Biochemist: The target is an AcrR family transcriptional regulator from Actinomycetes: MAEEDRRVRRTRRTLHEALIELVLERGYERLTVQDILDRADVGRSTFYAHFRDKEALLLASFDDIRDRLREDIDAAPDRPATLLFEHAYQHQRVYRALCGRQGGSLVIQHVHGLIGDALREQLAVDGVPAEVVAEFHTSGILGLLVWWIDHDFCHGPEWLAGVYRRLAPSTMAS

The starting minibinder is: MAAAYALLDRFFRWAERELEELEDDGGVSDDDEEELIARLIRALDNFFGFIRRVIRRRRRRRR

Folding the sequences together gives this model.
Amino acid sequence: MAEEDRRVRRTRRTLHEALIELVLERGYERLTVQDILDRADVGRSTFYAHFRDKEALLLASFDDIRDRLREDIDAAPDRPATLLFEHAYQHQRVYRALCGRQGGSLVIQHVHGLIGDALREQLAVDGVPAEVVAEFHTSGILGLLVWWIDHDFCHGPEWLAGVYRRLAPSTMAS
Amino acid sequence: MAAAYALLDRFFRWAERELEELEDDGGVSDDDEEELIARLIRALDNFFGFIRRVIRRRRRRRR
């Protein structure tokens, strides 16, 4: 009973990790179940005992990751700037490599889209379309991030979040 | 946003590991570093497209 439960959890974790690695390497659209089986070293019958198809595995992977972090993230609601600055501080090497002077603008574009989508749901200003409000705040947040990366993440993430709050007063959406 | 943050963090943890492996090889050329950065950027593009698709699908299910 307990041993079988541990085996099931291990198999599912192995499949989740294989999926994420392959998505990072090749993208999701071209992946086959066989690609996942090969990476995970898992039999076809074992895979189908857990998941109907790769889409089911995909959705389960996101639910599992989200659930593990849900408590911490929900405790800091609706502050995308704070979360971004803290995350960038934790991963300075990657942010420098991908977002600094030598990095491409593609990373910034993707982060811009993600933050913009989040802010569109959270911010409102009477008489201003939500799209425009989100664009203003997203651009400001990313400008601060890029400046911060170029200045070696000085002062820490709480300071930078405080700068944002003073420059861009809060708006009510939630 | 919780799902988006968790997925973003997963990418950055993976990228950190790739950078560490490159440095551990020692004697890394500029070409090797440029190739790794290009690979990381491609992986990021793949991953964000994927993230956005999942978020949109989950919103439709909750309506």

Structural biologist: Every structure and binding outcome here is a prediction, not a measurement.

Biochemist: Rate the first round's binder mutations, F11Q/I51T/R52K: do they help, hurt or change nothing?

Structural biologist: They hurt predicted binding badly, leaving no reliable placement. On helix 1, binder F11 rests against target L24 and L98, so polar glutamine may forfeit a hydrophobic anchor. The two helix 2 positions have little contact to lose, but could share the blame.

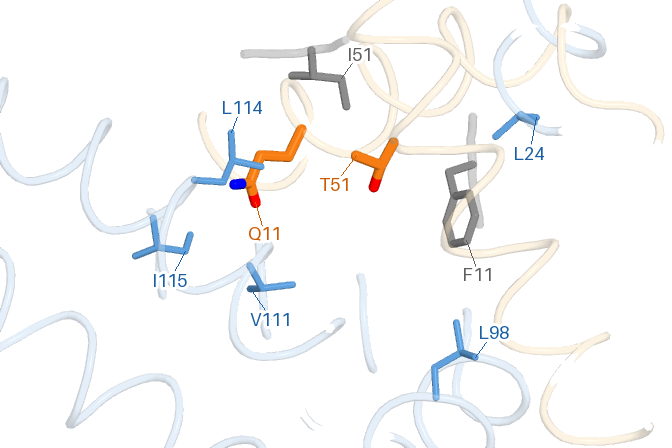
F11Q and I51T overlaid on the earlier pose, with old side chains grey, new ones orange and target residues, including L24 and L98, blue. Only one of the repeated predictions is pictured each time, with dashes for its possible hydrogen bonds; a bond that most other predictions lack is treated as absent in the text.

Biochemist: Is L7W/A43I/R59Y neutral for binding?

Structural biologist: No, it's predicted to be detrimental, and the docking becomes uncertain. Originally, binder L7 meets target F62, A43 meets target L24, and R59 has no steady partner. Bulky tryptophan may crowd a site that accommodates leucine.

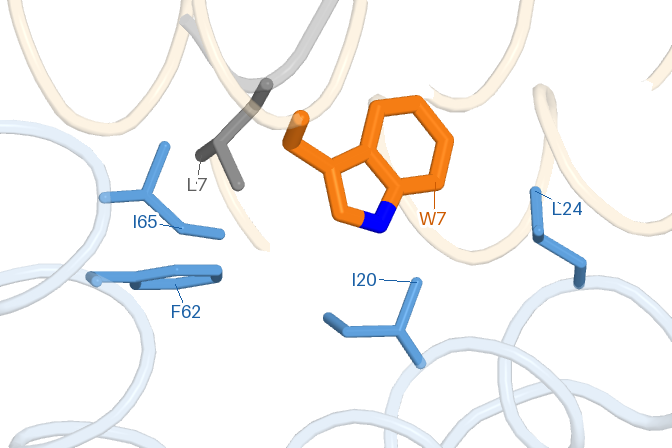
L7W overlaid on the earlier pose, near target I20, F62 and I65.

Biochemist: Characterise the effect of A15L/L19G/L44F.

Structural biologist: Unfavourable: modelled binding suffers, with no dependable arrangement. In the starting design, A15 and L19 cover target V94, while L44 touches target V107. Enlarging two side chains could cause crowding, and glycine could loosen helix 1.

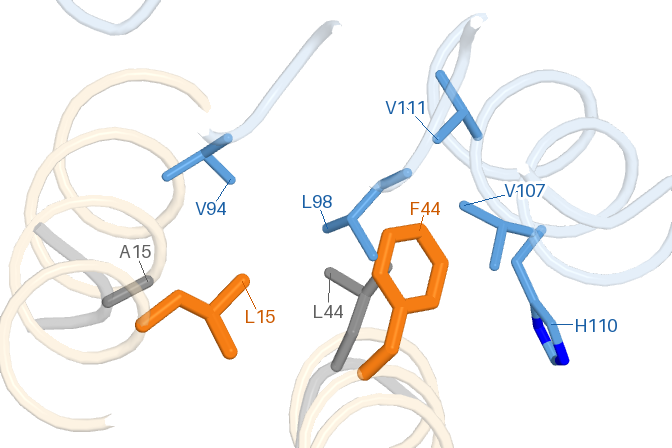
L44F and A15L near target V94, L98 and V107.

Biochemist: How do you rate A3V/E20D/A43R?

Structural biologist: It helps predicted binding and becomes the incumbent, the design we build on. On helix 1, V3 adds hydrophobic contact with target F62, and D20 forms a salt bridge to target R93, which E20 only grazes. On helix 2, R43 hydrogen-bonds to the backbone of target E25. Any of these could contribute.

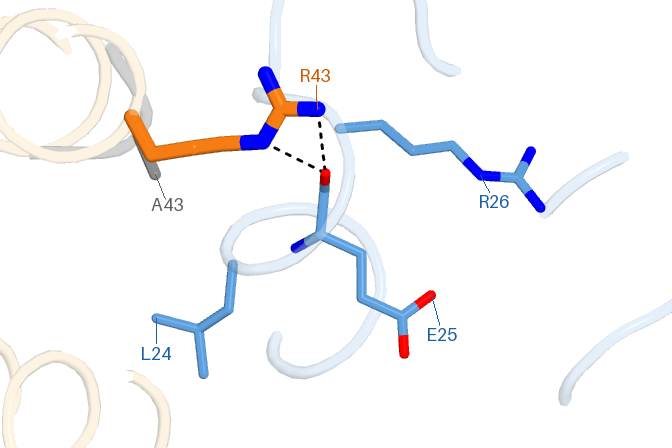
A43R beside target L24, E25 and R26.

Biochemist: Is Y5H/L8N/I41L a neutral change?

Structural biologist: No, it's computed to be highly detrimental, with no convincing fit. Binder Y5 lies against target I73, L83 and H87, L8 brushes target Y95 and L114, and I41 meets target G103. Histidine and asparagine probably make helix 1's binding face too polar.

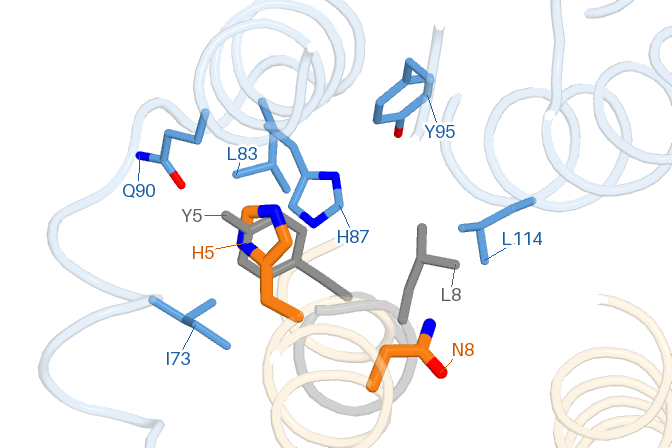
Y5H and L8N overlaid on the earlier pose, near target L83, H87 and Y95.

Biochemist: Characterise W14M/I41R/F48L.

Structural biologist: Favourable: predicted binding improves, and all three are kept. Binder R41 retains isoleucine's contact with target G103, adds target L98 and hydrogen-bonds to the backbone of target A97. Arginine's long stem and polar tip seem suited to this helix end. M14 still touches target L24, while L48 keeps target H110 but loses V111.

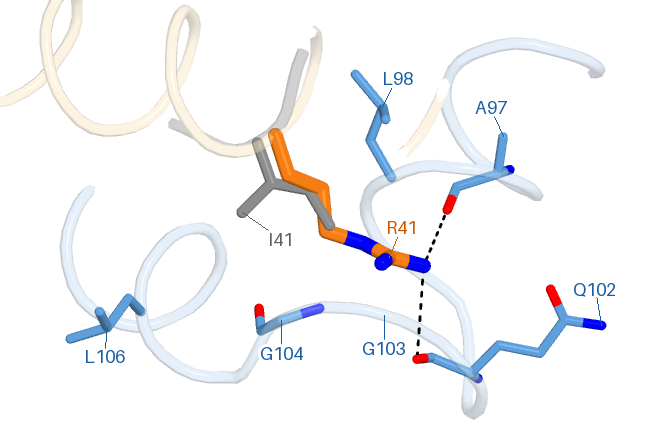
I41R near target A97, L98 and G103.

Biochemist: Does D9N/L48F/R57N help, hurt or do neither?

Structural biologist: It hurts in the model. Restoring binder F48 adds contact with target L114, but N9 loses the hydrogen bond to target H91, and N57, late in helix 2, loses the salt bridge to target E55. Those polar losses may outweigh the extra packing.

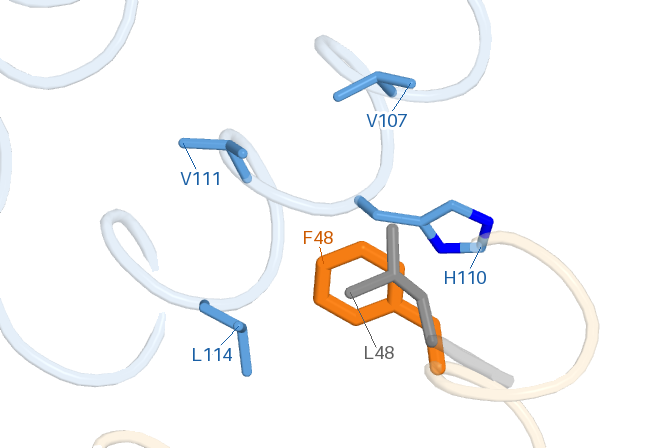
L48F near target H110, V111 and L114.

Biochemist: Is A15E/E23Y/F50V neutral?

Structural biologist: No, predicted binding falls sharply, and the binder has no settled position. The mutations put a charge beside hydrophobic target V94, remove a salt-bridge partner of target R93, and shrink the side chain covering target V23, Y28 and L58. Each is a plausible cost.

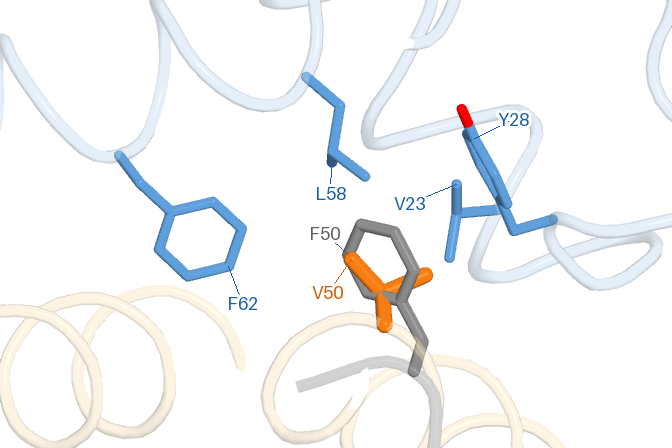
F50V near target V23, Y28 and L58.

Biochemist: What is the effect of M1F/E16D/R58H?

Structural biologist: Unfavourable: computed binding suffers. At the binder's tip, F1 adds target L83, and on helix 1, D16 gains a salt bridge to target R93. However, H58 trades packing against target F62 and a salt bridge to target D63 for a hydrogen bond to target R66, perhaps a poor exchange.

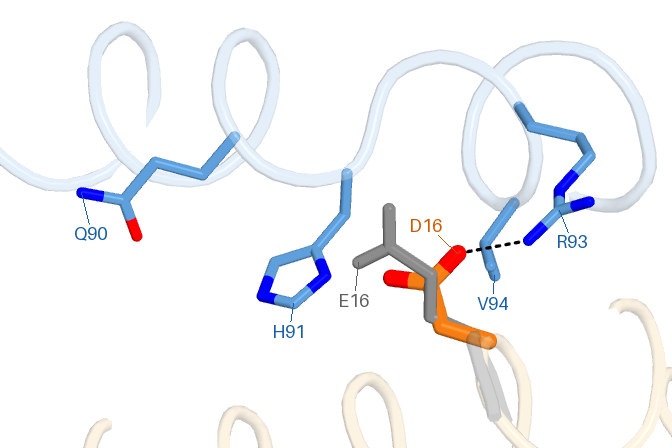
E16D near target H91, R93 and V94.

Biochemist: Rate Y5F/R13D/D45I.

Structural biologist: It helps predicted binding greatly, giving a new incumbent. Without tyrosine's hydroxyl, binder F5 contacts target L84 and I115 as well as L83 and H87. On helix 2, I45 gives up a hydrogen bond to target H110 but adds packing against target V107. Both sites appear to prefer nonpolar side chains, though neither mutation is isolated. D13, like the arginine it replaces, only skims target H91.

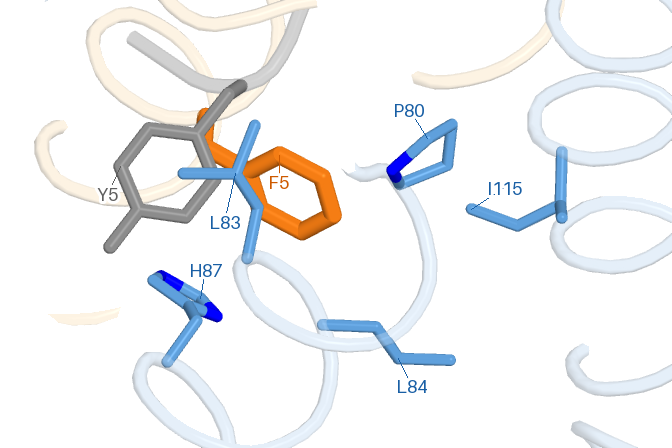
Y5F among target L83, L84, H87 and I115.

Biochemist: Is D9Y/F47M/R52L neutral as far as binding goes?

Structural biologist: No, it's modelled as detrimental. Binder Y9 reaches target L84, but F5 loses target L83 and L84, suggesting the rings compete. M47 loses most of phenylalanine's contact with target V23 and L24, and uncharged L52 cannot keep the salt bridge to target D117.

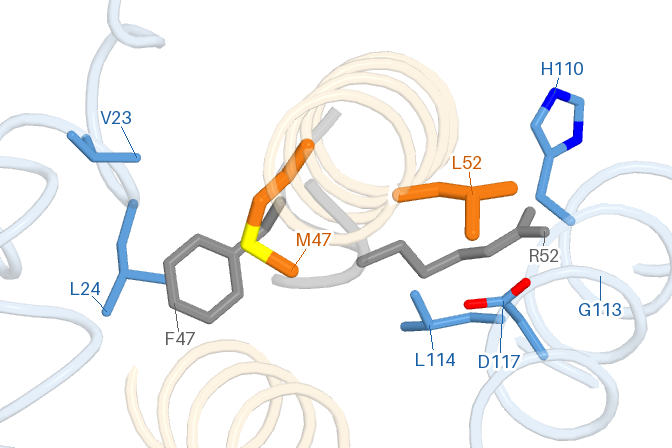
R52L and F47M with target V23, L24, L114 and D117.

Biochemist: Characterise M1K/F12H/L19Y.

Structural biologist: Very unfavourable: predicted binding drops steeply, with no trustworthy complex. The incumbent's M1 lies against target P80, L114 and A118, and its F12 among target H87, H91, V94 and Y95. Lysine and histidine may be too polar there, while tyrosine may fit poorly beside target R93.

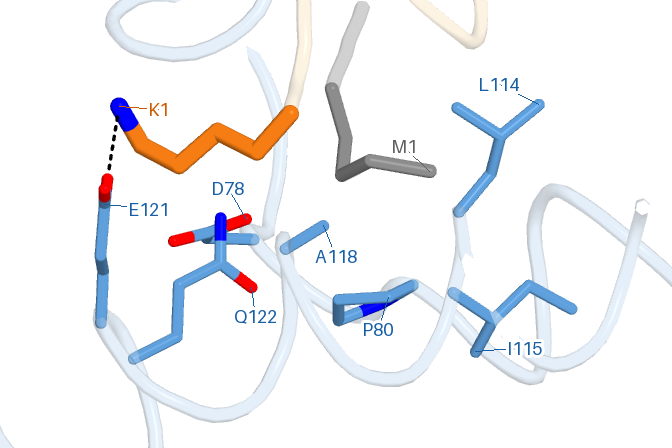
M1K near target P80, L114 and A118.

Biochemist: How does L19M/D24N/F50L rate?

Structural biologist: It helps computed binding and is carried forward. Binder M19 replaces a backbone hydrogen bond to target R93 with packing against target R93 and A97, while position 24 stays out of contact. L50 releases target V23 but keeps Y28 and L58. Binder L7 and I51 also gain target F62, so the helices may seat better overall.

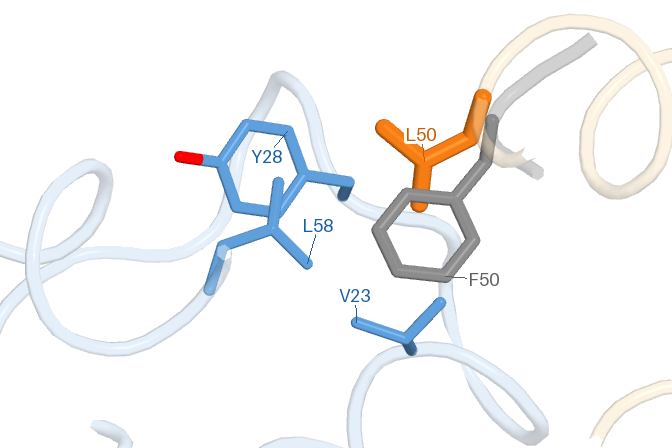
F50L beside target V23, Y28 and L58.

Biochemist: Is L7M/F11M/R52M a neutral change?

Structural biologist: No, it's predicted to be strongly detrimental. Binder M7 trades target I65 for I20, and M11 still meets target L24. M52 keeps its packing but loses the salt bridge to target D117. That loss may matter, though the contacts don't fully explain so large a drop.

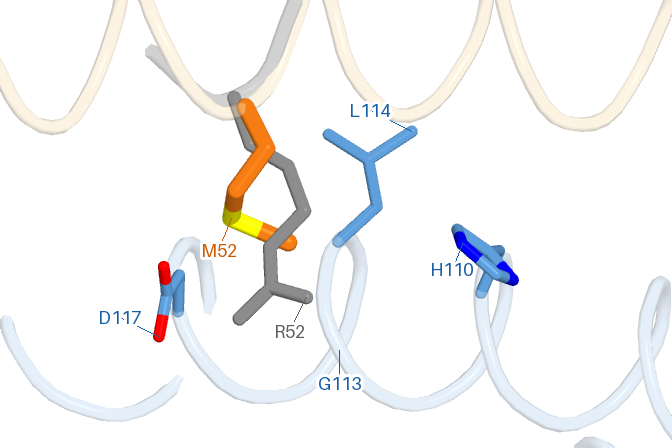
R52M near target G113, L114 and D117.

Biochemist: Characterise the effect of F12L/I45F/F47Y.

Structural biologist: Unfavourable: expected binding weakens. Binder L12 and Y47 keep the same neighbours, although leucine may fill its site less well. F45 loses target V107, and nearby R41 loses hydrogen bonds to the target backbone at Q102 and G103, suggesting the ring disturbs helix 2's fit.

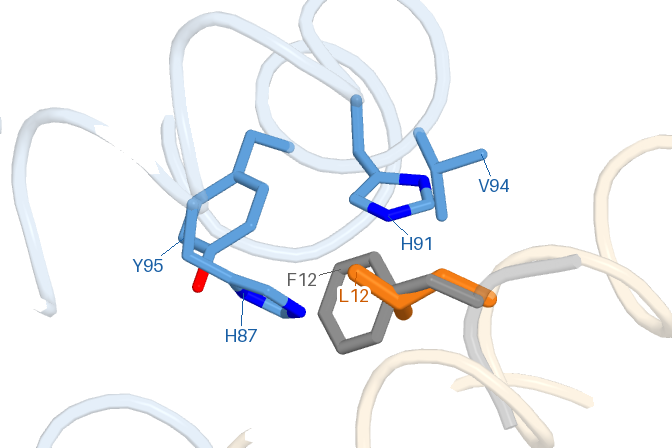
F12L among target H87, H91, V94 and Y95.

Biochemist: Rate A2E/E18Q/G49R: helps, hurts or neutral?

Structural biologist: Roughly neutral in the prediction, so the incumbent stays. Binder E2 gains a salt bridge to target R79, R49 gains a hydrogen bond to target H110, and position 18 remains unengaged. The new polar contacts may only repay the cost of shedding water.

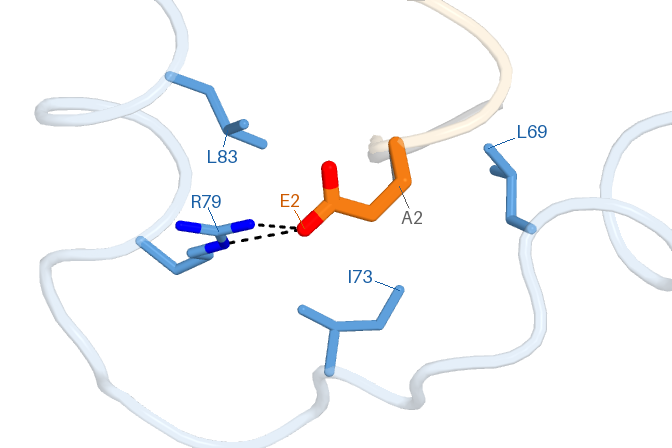
A2E near target I73, R79 and L83.

Biochemist: Is A2E/G49R/I55E neutral?

Structural biologist: Yes, modelled binding is about the same, and nothing is kept. Binder E2 and R49 again reach target R79 and H110. On helix 2, E55 replaces glancing hydrophobic contacts with a salt bridge to target R66, without evident net benefit.

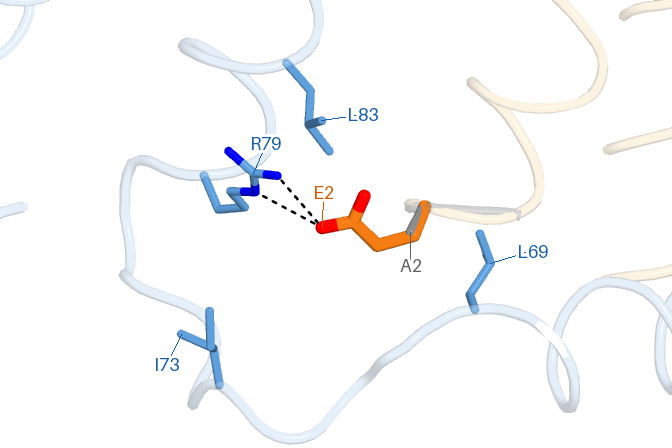
A2E with target L69, R79 and L83.

Biochemist: What effect does R43K/R53K/R62F have?

Structural biologist: Neutral: predicted binding is essentially unaltered, and the incumbent stands. Binder K43 still bonds to the backbone of target L24, and K53 still pairs with target E29, so lysine seems an adequate substitute. F62, at the binder's end, removes a like charge near target R66 but finds no steady partner.

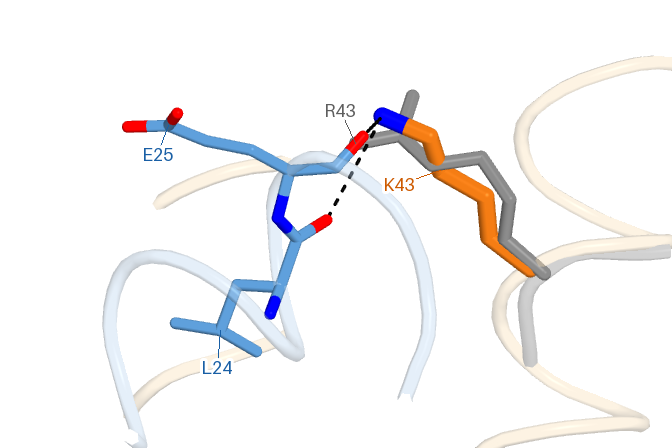
R43K beside target L24 and E25.

Biochemist: Rate F5A/R10E/R62I.

Structural biologist: It hurts predicted binding. Binder A5 loses the ring's packing against target L83, L84 and I115, while E10 reverses the charge that pairs with target E17. These seem likelier causes than binder I62, which makes no lasting contact.

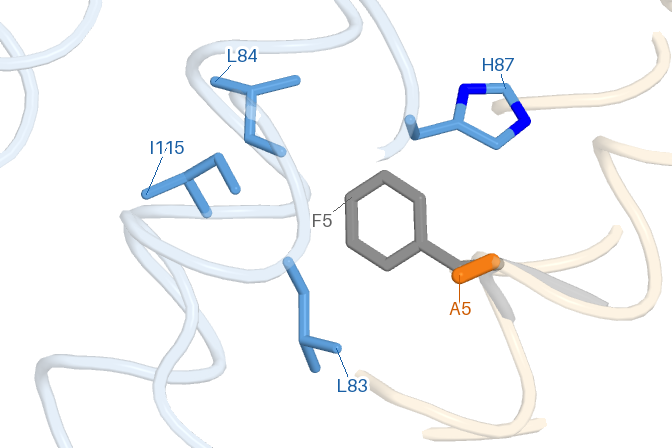
F5A near target L83, L84, H87 and I115.

Biochemist: Which design is best overall?

Structural biologist: The incumbent from round 13, predicted to bind far better than the start. It carries A3V/Y5F/R13D/W14M/L19M/E20D/D24N/I41R/A43R/D45I/F48L/F50L.

Its sequence is: MAVAFALLDRFFDMAEREMDELENDGGVSDDDEEELIARLRRRLINFLGLIRRVIRRRRRRRR

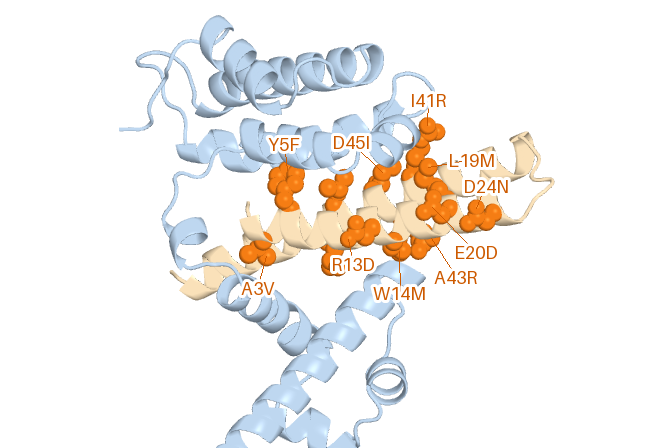
The final complex, with the target pale blue, the binder pale orange and side chains that differ from the start as orange spheres.

Biochemist: What does this target want from a binder?

Structural biologist: The predictions favour a hydrophobic face across both helices, although grouped mutations make each position's preference an inference. On helix 1, that means phenylalanine at 5 for the pocket around target L84, at 11 against target L24, and at 12 beside target V94 and Y95. On helix 2, it means F47 against target V23 and L24, with medium aliphatic side chains at 45, 48 and 50.

Around that face, they favour binder R41 bonding to the target backbone, D9 bonding to target H91, acidic residues facing target R93, and positive charges at 10, 52 and 57 opposite target E17, D117 and E55. They argue against shrinking the aromatic anchors or making them polar, adding bulky rings at 7, 9 or 45, and removing those charge pairs. Extra salt bridges from positions 2 and 55 bring no clear predicted gain.